Q: The target is a bacterial YbjN domain-containing protein.

Target sequence: MGTTIESIEAIFEQANIKFETDQEGELVRTLWVRDGSPVTLMVFVLEEGGLVQLRAPILLRAEDDANKPLLFRAMLQMAYEIRLVQFEYDPGDGEVSTCIDIAVEDGELTSSQLLRCCSVLLDVSFLARDRLTKILETGKDPALESEDVDVEEAEQRQSQLDAMAELAKLIRRGGGGEA

Starting minibinder sequence: MSVEEYLSKLYYSWFLGDMEEFRKVLKEMLEYAEEKGISREELKEHAEEQKKRKPGRNGLHFANLINKILSR

Modelled complex:
């Protein structure tokens, strides 16, 4: 009844996703790298399997940075434009993380549900880190540039959508389906 | 190195998935505590104080982990 660590392991194994189990922490961890930049994805099994929580912790740290108002606005804009993913900011040390909570209760978490949430969390986490890091470094949000950037923005957006579509195909095929 | 510094290293290594470093630092902290006469209960108090400084979900997950380890 409910989700178990073993069911998460089985889903990742069937999808050919390399993972590490931390039984004491009640989680499964997997590492993803895009362009040399890693994101750790953690899948916690909580409330005796009634709640599954996906986390990408420590995407960046915005300690003592004057660009925080623009950073927070960008985080809210991204959360408004996407589904499923929440942003978390720790005021103590500036740590930024992303999270998806899945209320399973007495139901079952399917491989399609888990893998979709993993894919979305990873895509958002990589894109957010790129954008937010540029805000911290430059004090400017690249998504808010002038009209002279509109054509370039549209091309970048299309390229990102194509990359996300290709990743989704790879994850779906890795999950045991043939296209 | 202080208990707080050990806990900080444990926090980052655990969340980033560097479990070799995590286990190494955990052993070092326990040896340091034994050397300084710091009890397991005292270490738990330090972990609870860190939770108050990091009250978000990451801090909660870490505090729960450390309490389990120190209760063995």
């Amino acid at each position: 009844m409910g989700t178990t660590i073993e069911s998460i392991e089985a889903i990742f194994e069937q999808a050919n996703i390399k993972f590490e189990t931390d039984q004491e922490g009640e989680l499964v961890r997997t590492l993803w790298v895009r362009d040399g930049s890693p994101v750790t994805l953690m899948v916690f099994v909580l409330e005796e399997g009634g709640l599954v929580q996906l986390r990408a912790p420590i995407l960046l740290r915005a300690e003592d940075d004057a660009n925080k108002p623009l950073l927070f606005r960008a985080m809210l804009q991204m959360a408004y434009e996407i589904r499923l993913v929440q942003f978390e900011y720790d005021p103590g040390d500036g740590e930024v993380s992303t999270c998806i909570d899945i209320a399973v209760e007495d139901g079952e978490l399917t491989s399609s549900q888990l893998l979709r949430c993993c894919s979305v969390l990873l895509d958002v986490s990589f894109l957010a880190r790129d954008r937010l890091t540029k805000i911290l470094e430059t004090g400017k949000d690249p998504a808010l540039e002038s009209e002279d950037v509109d054509v370039e923005e549209a091309e970048q957006r299309q390229s990102q959508l194509d990359a996300m579509a290709e990743l989704a195909k790879l994850i779906r095929r890795g999950g045991g389906g043939e296209a | 190195m202080s208990v707080e510094e050990y806990l900080s290293k444990l926090y980052y290594s655990w969340f980033l998935g560097d479990m070799e470093e995590f286990r190494k630092v955990l052993k070092e902290m326990l040896e340091y505590a034994e050397e300084k006469g710091i009890s397991r209960e005292e270490l738990k108090e330090h972990a609870e104080e860190q939770k108050k400084r990091k009250p978000g979900r990451n801090g909660l997950h870490f505090a729960n982990l450390i309490n389990k380890i120190l209760s063995r």

A: All structures and binding changes here are computed predictions, not laboratory measurements.

Q: Is Leu16Glu + Asn58Phe an upgrade over the starting binder?

A: No, it's a predicted downgrade, so the starting design stays. Binder Leu16 rests against target Ile58, with a backbone hydrogen bond to Thr40, while binder Asn58 hydrogen-bonds to target Arg55, Glu95 and Ser97. The candidate cannot be placed reliably, but a charge beside isoleucine and a phenyl ring among polar partners both look unsuitable.

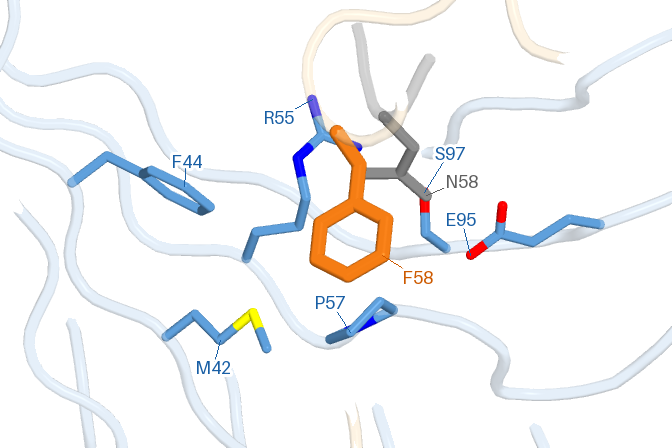
Asn58Phe, with the old side chain gray, the new one orange, and target residues including Arg55, Glu95 and Ser97 blue. Here and below, any dashes link polar atoms that lie close in one sampled model; the text follows the consensus of the predictions, so the two can differ.

Q: What would you expect from Leu60Lys + Leu65Ala?

A: Expect much stronger binding, probably; this becomes the best design so far. Binder position 60 has no stable contact either way. Binder Leu65 lies against target Glu24, whereas alanine just grazes Gly25. Elsewhere, binder Tyr11 gains packing on target Ile58 and binder Tyr12 bonds to target Glu95, while the binder's Lys54 and Asn58 lose links to target Asp90 and Glu95, respectively. Less bulk may let the binder settle differently, though neither mutation is isolated.

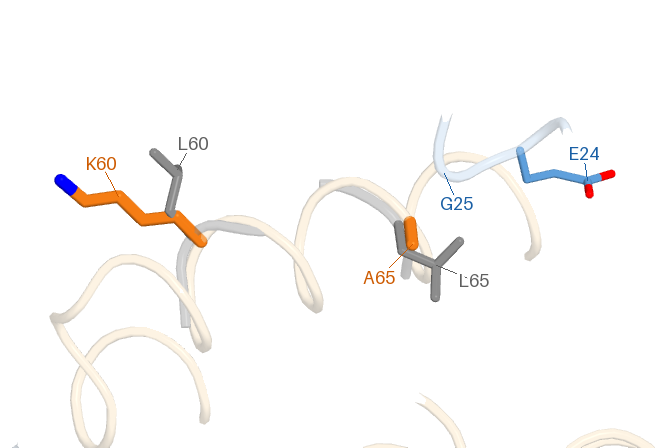
Leu65Ala and Leu60Lys, with target Glu24 and Gly25.

Q: How does Phe15Glu + Arg57Ile alter recognition of the target?

A: Predicted recognition worsens sharply. Binder Phe15 covers target Met42, Pro57 and Ile58; glutamate keeps only Pro57 and sits near the like-charged Glu95. Binder Ile57 reaches target Phe44 and Leu46 but gives up arginine's salt bridges to Glu88 and Asp101. Both changes seem ill-suited to this acidic surface.

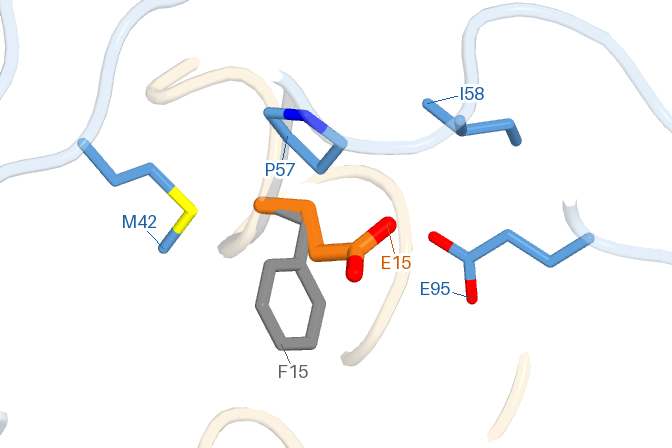
Phe15Glu, with target Met42, Pro57, Ile58 and Glu95.

Q: Is Phe15Glu + Met19Ser a gain or a loss for binding?

A: Seemingly a large loss, with no dependable binding arrangement predicted. Glutamate again replaces the ring on the target's hydrophobic patch, and serine shortens binder Met19, which leans on target Glu20. The repeat casts suspicion on a negative charge at binder position 15.

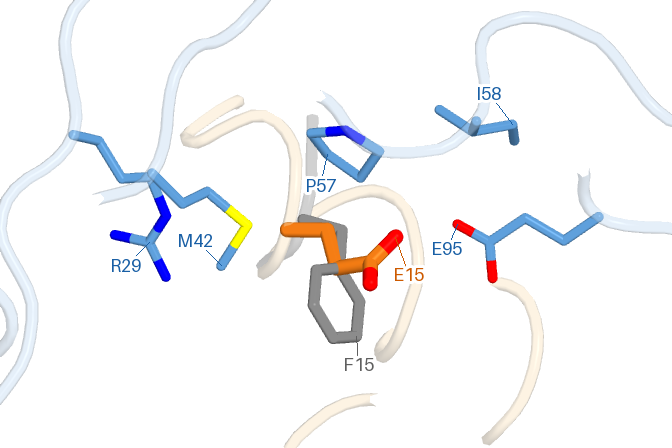
Phe15Glu, with target Arg29, Met42, Pro57, Ile58 and Glu95.

Q: In what direction, if any, would Tyr12Gln + Trp14Gln + His61Val move binding?

A: Steeply downward in the prediction, leaving the binder's placement uncertain. Beforehand, binder Tyr12 contacts target Ile58, Arg61 and Glu95. Binder Trp14 lies across target Leu27, Met42 and Phe44 and hydrogen-bonds to Asp22, while binder His61 meets target Phe44, Leu46 and Gln53. Removing these rings together probably strips away too much packing.

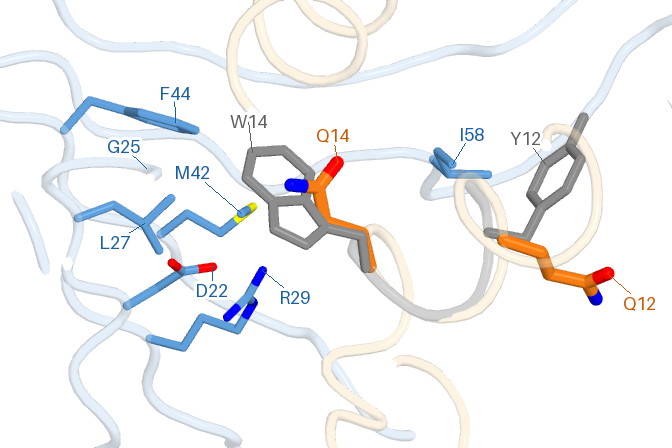
Trp14Gln and Tyr12Gln laid onto the earlier design's pose, with target Asp22, Leu27, Phe44 and Ile58.

Q: Is Tyr12Phe + Phe15Leu + Arg72Tyr an upgrade over the best design so far?

A: No, it's computed as a sideways move and isn't kept. Binder Phe12 loses tyrosine's hydrogen bonds but rests on target Ile58 and Arg61, and binder Leu15 still covers target Pro57 and Ile58. Binder position 72 loses its salt bridge to target Glu24, while binder Asn58 regains its bond to target Glu95. The lost contacts appear dispensable or compensated here.

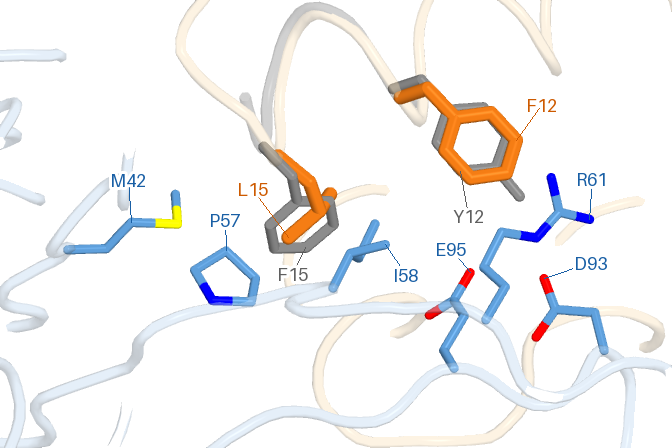
Tyr12Phe and Phe15Leu, with target Pro57, Ile58, Arg61 and Glu95.

Q: What should I expect from Phe15Tyr + Pro55Ile + Asn58Asp?

A: Expect much weaker binding, likely; no trustworthy complex emerges. Binder Pro55 only brushes target Asp90 beforehand. Tyrosine adds a hydroxyl where binder Phe15 meets hydrophobic residues, and aspartate brings negative charge where binder Asn58 bonds to target Arg55 and Ser97, near Glu95. Either could be costly.

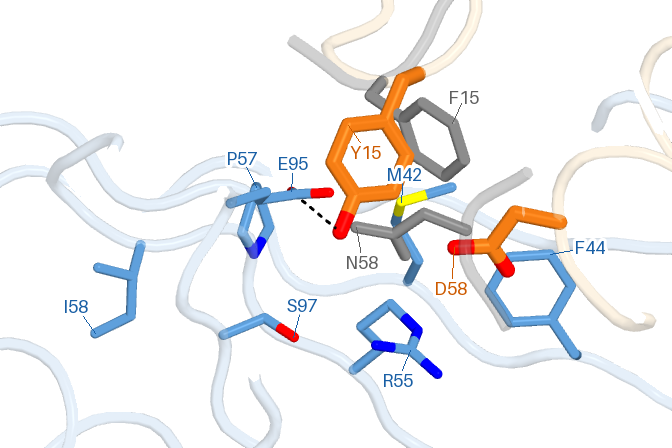
Phe15Tyr and Asn58Asp, with target Met42, Arg55, Glu95 and Ser97.

Q: How does His61Val + Ala65Leu affect recognition?

A: Modelled recognition worsens greatly, and the new contacts are unreliable. Valine cannot reproduce binder His61's hydrogen bond to target Gln53 and may fall short of Phe44 and Leu46. Restoring binder Leu65 also reverses part of the earlier gain, so both mutations are suspects.

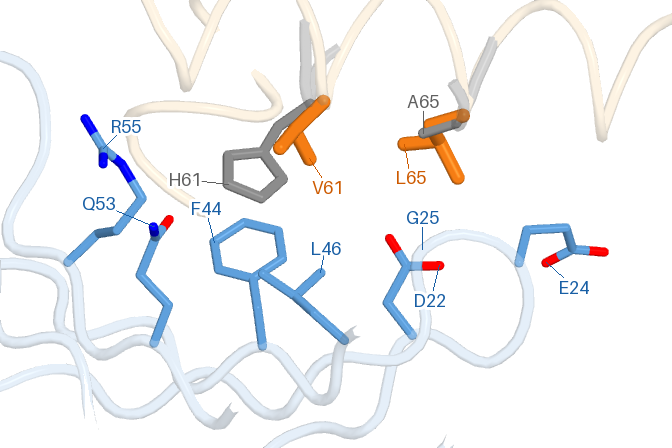
His61Val and Ala65Leu laid onto the earlier design's pose, with target Glu24, Phe44, Leu46 and Gln53.

Q: Gain or loss for Gly17Asn + Arg53Phe, in your view?

A: Seemingly a loss, as predicted. Binder Gly17 skims target Arg29 and Thr40, whereas asparagine presses on Arg29. Neighbouring binder Leu16 gains contact with target Ile58 but loses its backbone bond to Thr40. Binder position 53 stays marginal, near target Gly92. A side chain in place of glycine may disturb the binder's turn.

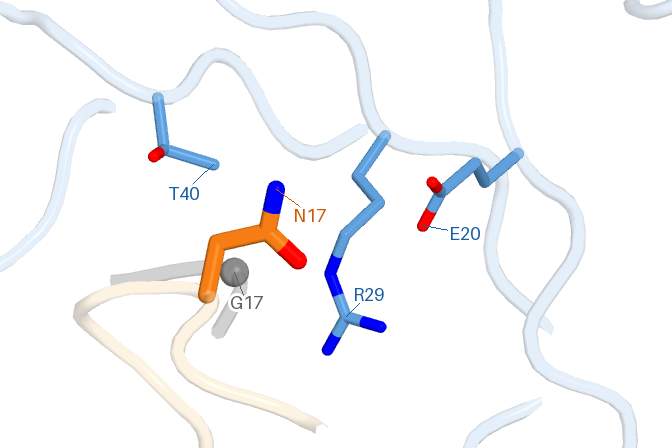
Gly17Asn, with target Glu20, Arg29 and Thr40.

Q: Which way, if any, would Asn58Trp + Lys68Arg move binding?

A: Far downward, by prediction, without a credible docked structure. Tryptophan may be too bulky for binder Asn58's place between target Arg55 and Ser97. Arginine keeps the charge that binder Lys68 offers target Glu24 and Glu26, so it seems the milder change.

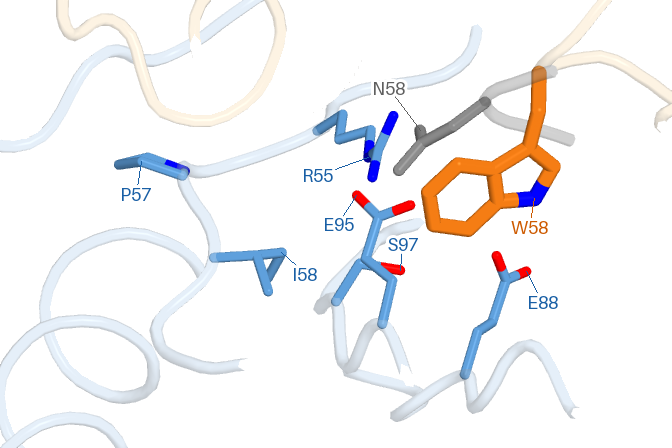
Asn58Trp, with target Arg55, Glu88, Glu95 and Ser97.

Q: Is Lys54His + Pro55Thr an upgrade?

A: Yes, it's a predicted upgrade, and both mutations join the best design so far. Binder Lys54's salt bridges to target Asp93 and Glu95 give way to histidine packing against Asp93 and hydrogen-bonding to it. Binder Thr55 bonds to target Asp90 through both side chain and backbone, using donors that proline lacks. The backbones of binder Arg53 and Gly56 also gain bonds to target Asp93 and Asp90, respectively. The binder's loop appears to match this acidic loop more closely.

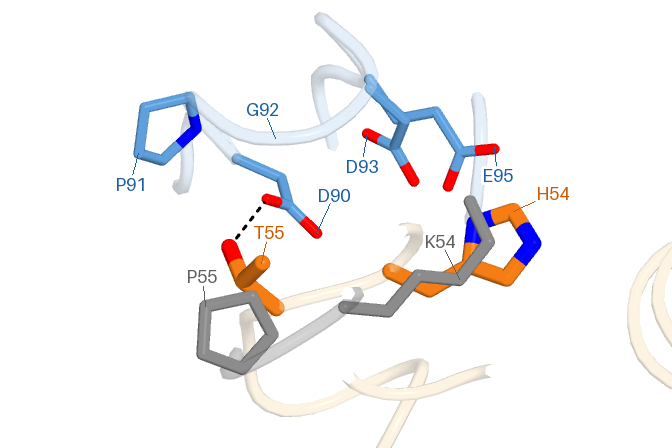
Lys54His and Pro55Thr, with target Asp90, Asp93 and Glu95.

Q: What would you expect if Tyr12Phe + Thr55Pro were applied?

A: Expect much weaker binding, likely. Binder Pro55 touches target Asp90 and Gly92 but loses threonine's hydrogen bonds, and binder Arg53 loses its backbone link to target Asp93. Binder Phe12 drops the bond to target Glu95. Since Tyr12Phe is tolerated in an earlier combination, proline is the likelier cause.

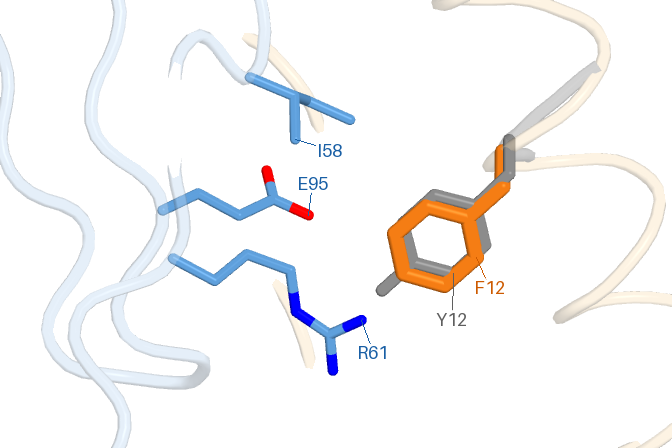
Tyr12Phe, with target Ile58, Arg61 and Glu95.

Q: How does Tyr12Glu + Trp14Tyr + Asn58His change recognition?

A: Predicted recognition worsens. Binder Glu12 trades contacts with target Ile58 and Glu95 for a salt bridge to Arg61. Binder Tyr14 still bonds to target Asp22 but no longer covers Leu27, Met42 and Phe44. Binder His58 bonds to target Arg55 and Glu95, losing Ser97. The new polar contacts apparently cannot repay the lost hydrophobic packing.

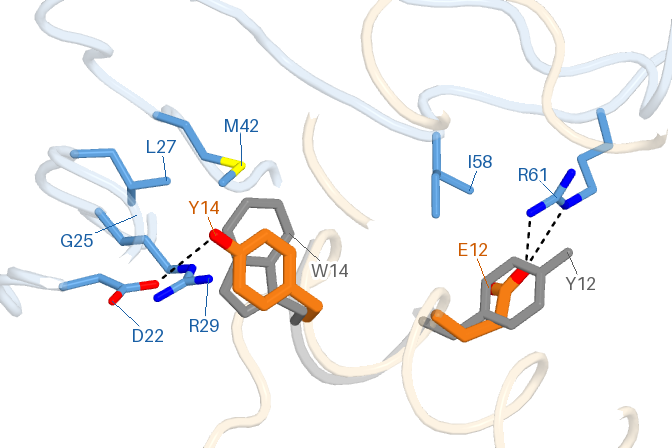
Trp14Tyr and Tyr12Glu, with target Asp22, Leu27, Met42, Ile58 and Arg61.

Q: Would you call Phe15Asn + Leu16Tyr + His61Tyr a gain or a loss?

A: Seemingly a gain in predicted binding, and all three enter the best design so far. Binder Tyr61 keeps the contact with target Phe44 and the hydrogen bond to Gln53, and lies along Gln53 and Arg55 instead of Leu46. Binder Asn15 retains target Pro57 and Ile58 but loses Met42. Binder Tyr16 adds packing on target Ile58 while keeping the backbone bond to Thr40. The tyrosines may offset the smaller residue at position 15, but their contributions cannot be separated.

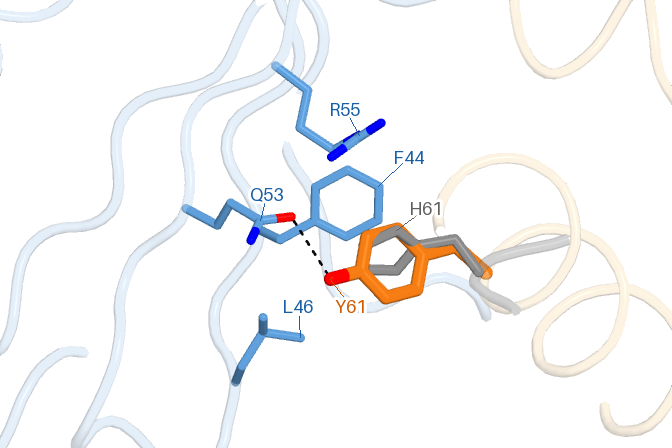
His61Tyr, with target Phe44, Leu46, Gln53 and Arg55.

Q: In what direction, if any, would Tyr32Leu + Gln50Leu take binding?

A: No direction; computed binding stays about level, and neither is kept. These binder positions make no lasting contact with the target before or after, which plausibly explains it.

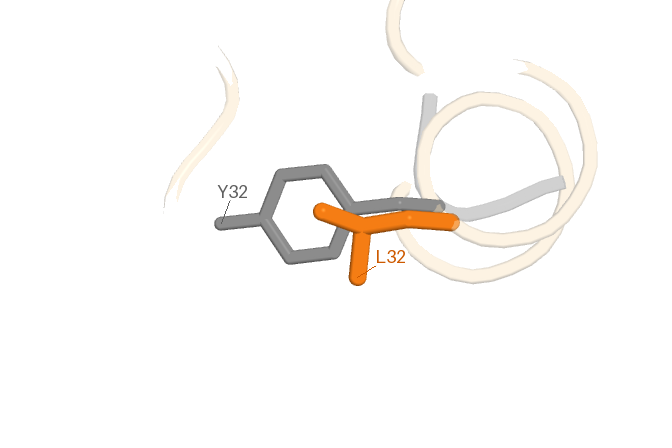
Tyr32Leu, with no target residue close enough to be drawn.

Q: Is Met19Trp + Arg23Tyr + Tyr61Ile an upgrade?

A: No, it's a large predicted downgrade, with no clear placement. Binder Met19 normally rests on target Glu20 and Arg29, and binder Arg23 forms a salt bridge with that glutamate. The candidate adds bulk and removes the charge there. Isoleucine, like valine earlier, also lacks a ring or a hydrogen-bonding group for target Gln53. Any of these could matter.

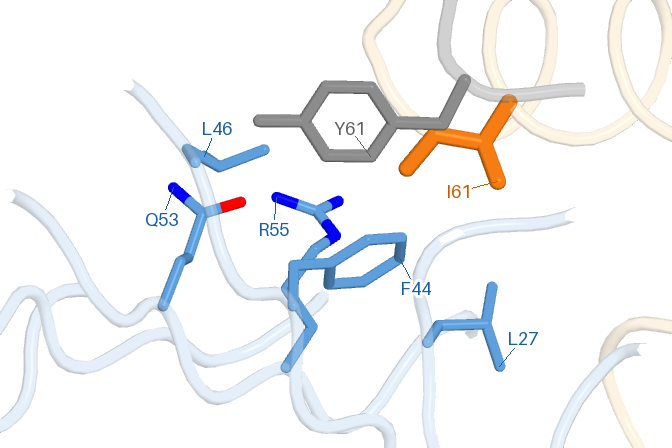
Tyr61Ile, with target Phe44, Leu46, Gln53 and Arg55.

Q: What do you expect of His54Tyr + Asn58Gln + Tyr61Trp?

A: Expect far weaker binding, likely, and an uncertain structure. Each mutation enlarges a hydrogen-bonding residue: binder His54 pairs with target Asp93, binder Asn58 with target Arg55, Glu95 and Ser97, and binder Tyr61 with target Gln53. Similar chemistry may not suffice when the reach changes.

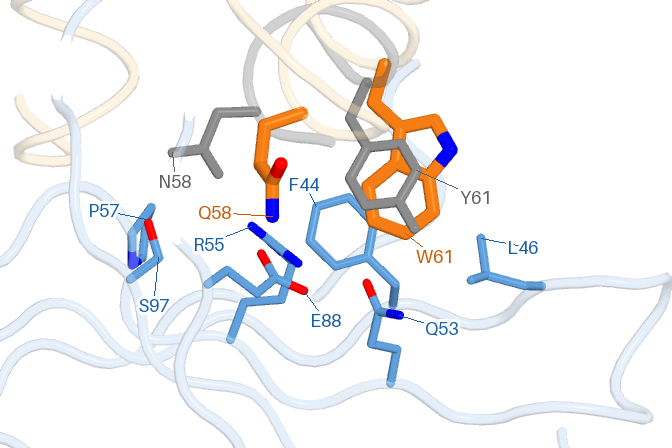
Tyr61Trp and Asn58Gln laid onto the earlier design's pose, with target Phe44, Gln53, Arg55 and Ser97.

Q: How does Tyr12His + Arg57His + Arg72Met alter recognition?

A: Modelled recognition worsens severely, with no convincing fit. Binder Tyr12 had been lying against target Ile58 and Arg61. Binder Arg57 bridges target Glu88 and Asp101, and binder Arg72 pairs with target Glu24; their replacements are largely uncharged. Losing Arg72 is tolerated in an earlier candidate, so binder Arg57 looks the more important charge.

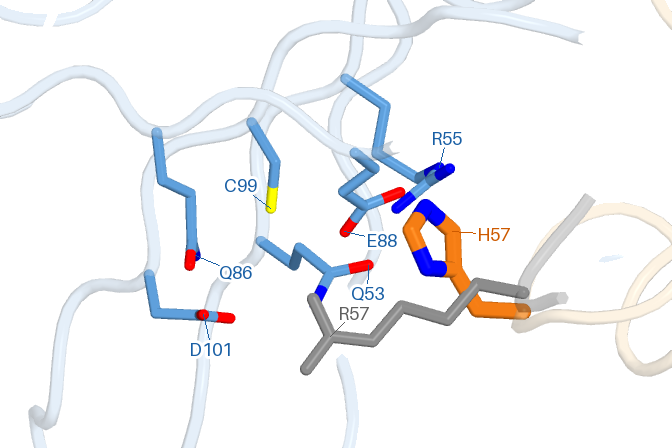
Arg57His laid onto the earlier design's pose, with target Arg55, Glu88 and Asp101.

Q: Which design is best overall?

A: The one carrying Phe15Asn + Leu16Tyr + Lys54His + Pro55Thr + Leu60Lys + His61Tyr + Leu65Ala. It is predicted to bind far better than the start, with a confidently modelled interface.

Final sequence: MSVEEYLSKLYYSWNYGDMEEFRKVLKEMLEYAEEKGISREELKEHAEEQKKRHTGRNGKYFANAINKILSR

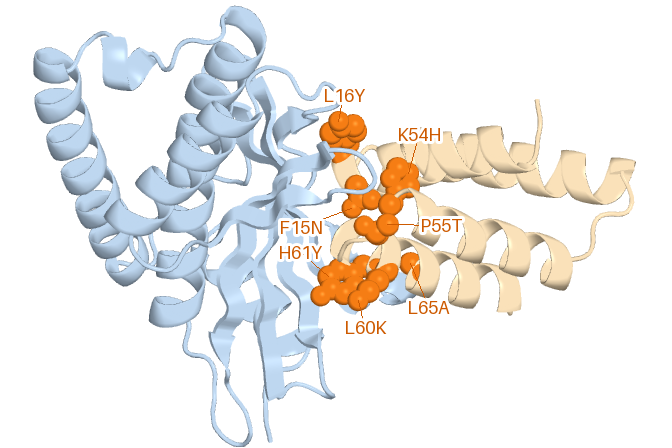
The final complex, with the target pale blue, the binder pale orange, and side chains that differ from the start as orange spheres.

Q: What does this target want from a binder?

A: The mutations come in groups, so single-position preferences are inferences. The predictions favor aromatic packing from the binder's first helix: Trp14 over target Leu27, Met42 and Phe44, and tyrosines at binder positions 11, 12 and 16 around target Ile58. Binder position 15 accommodates phenylalanine, leucine or asparagine in suitable company.

They also favor hydrogen-bond donors in the binder's loop, with His54 and Thr55 facing target Asp93 and Asp90. On the last helix, they favor positively charged Arg57 for target Glu88 and Asp101, compact, neutral Asn58 for target Arg55, Glu95 and Ser97, and tyrosine or histidine at binder position 61 for target Phe44 and Gln53. A small residue seems to suit binder position 65.

Candidates fare worse in the predictions when the binder has glutamate at 12, 15 or 16, proline back at 55, or valine, isoleucine or tryptophan at 61. So does every candidate that replaces binder Trp14, Arg57 or Asn58.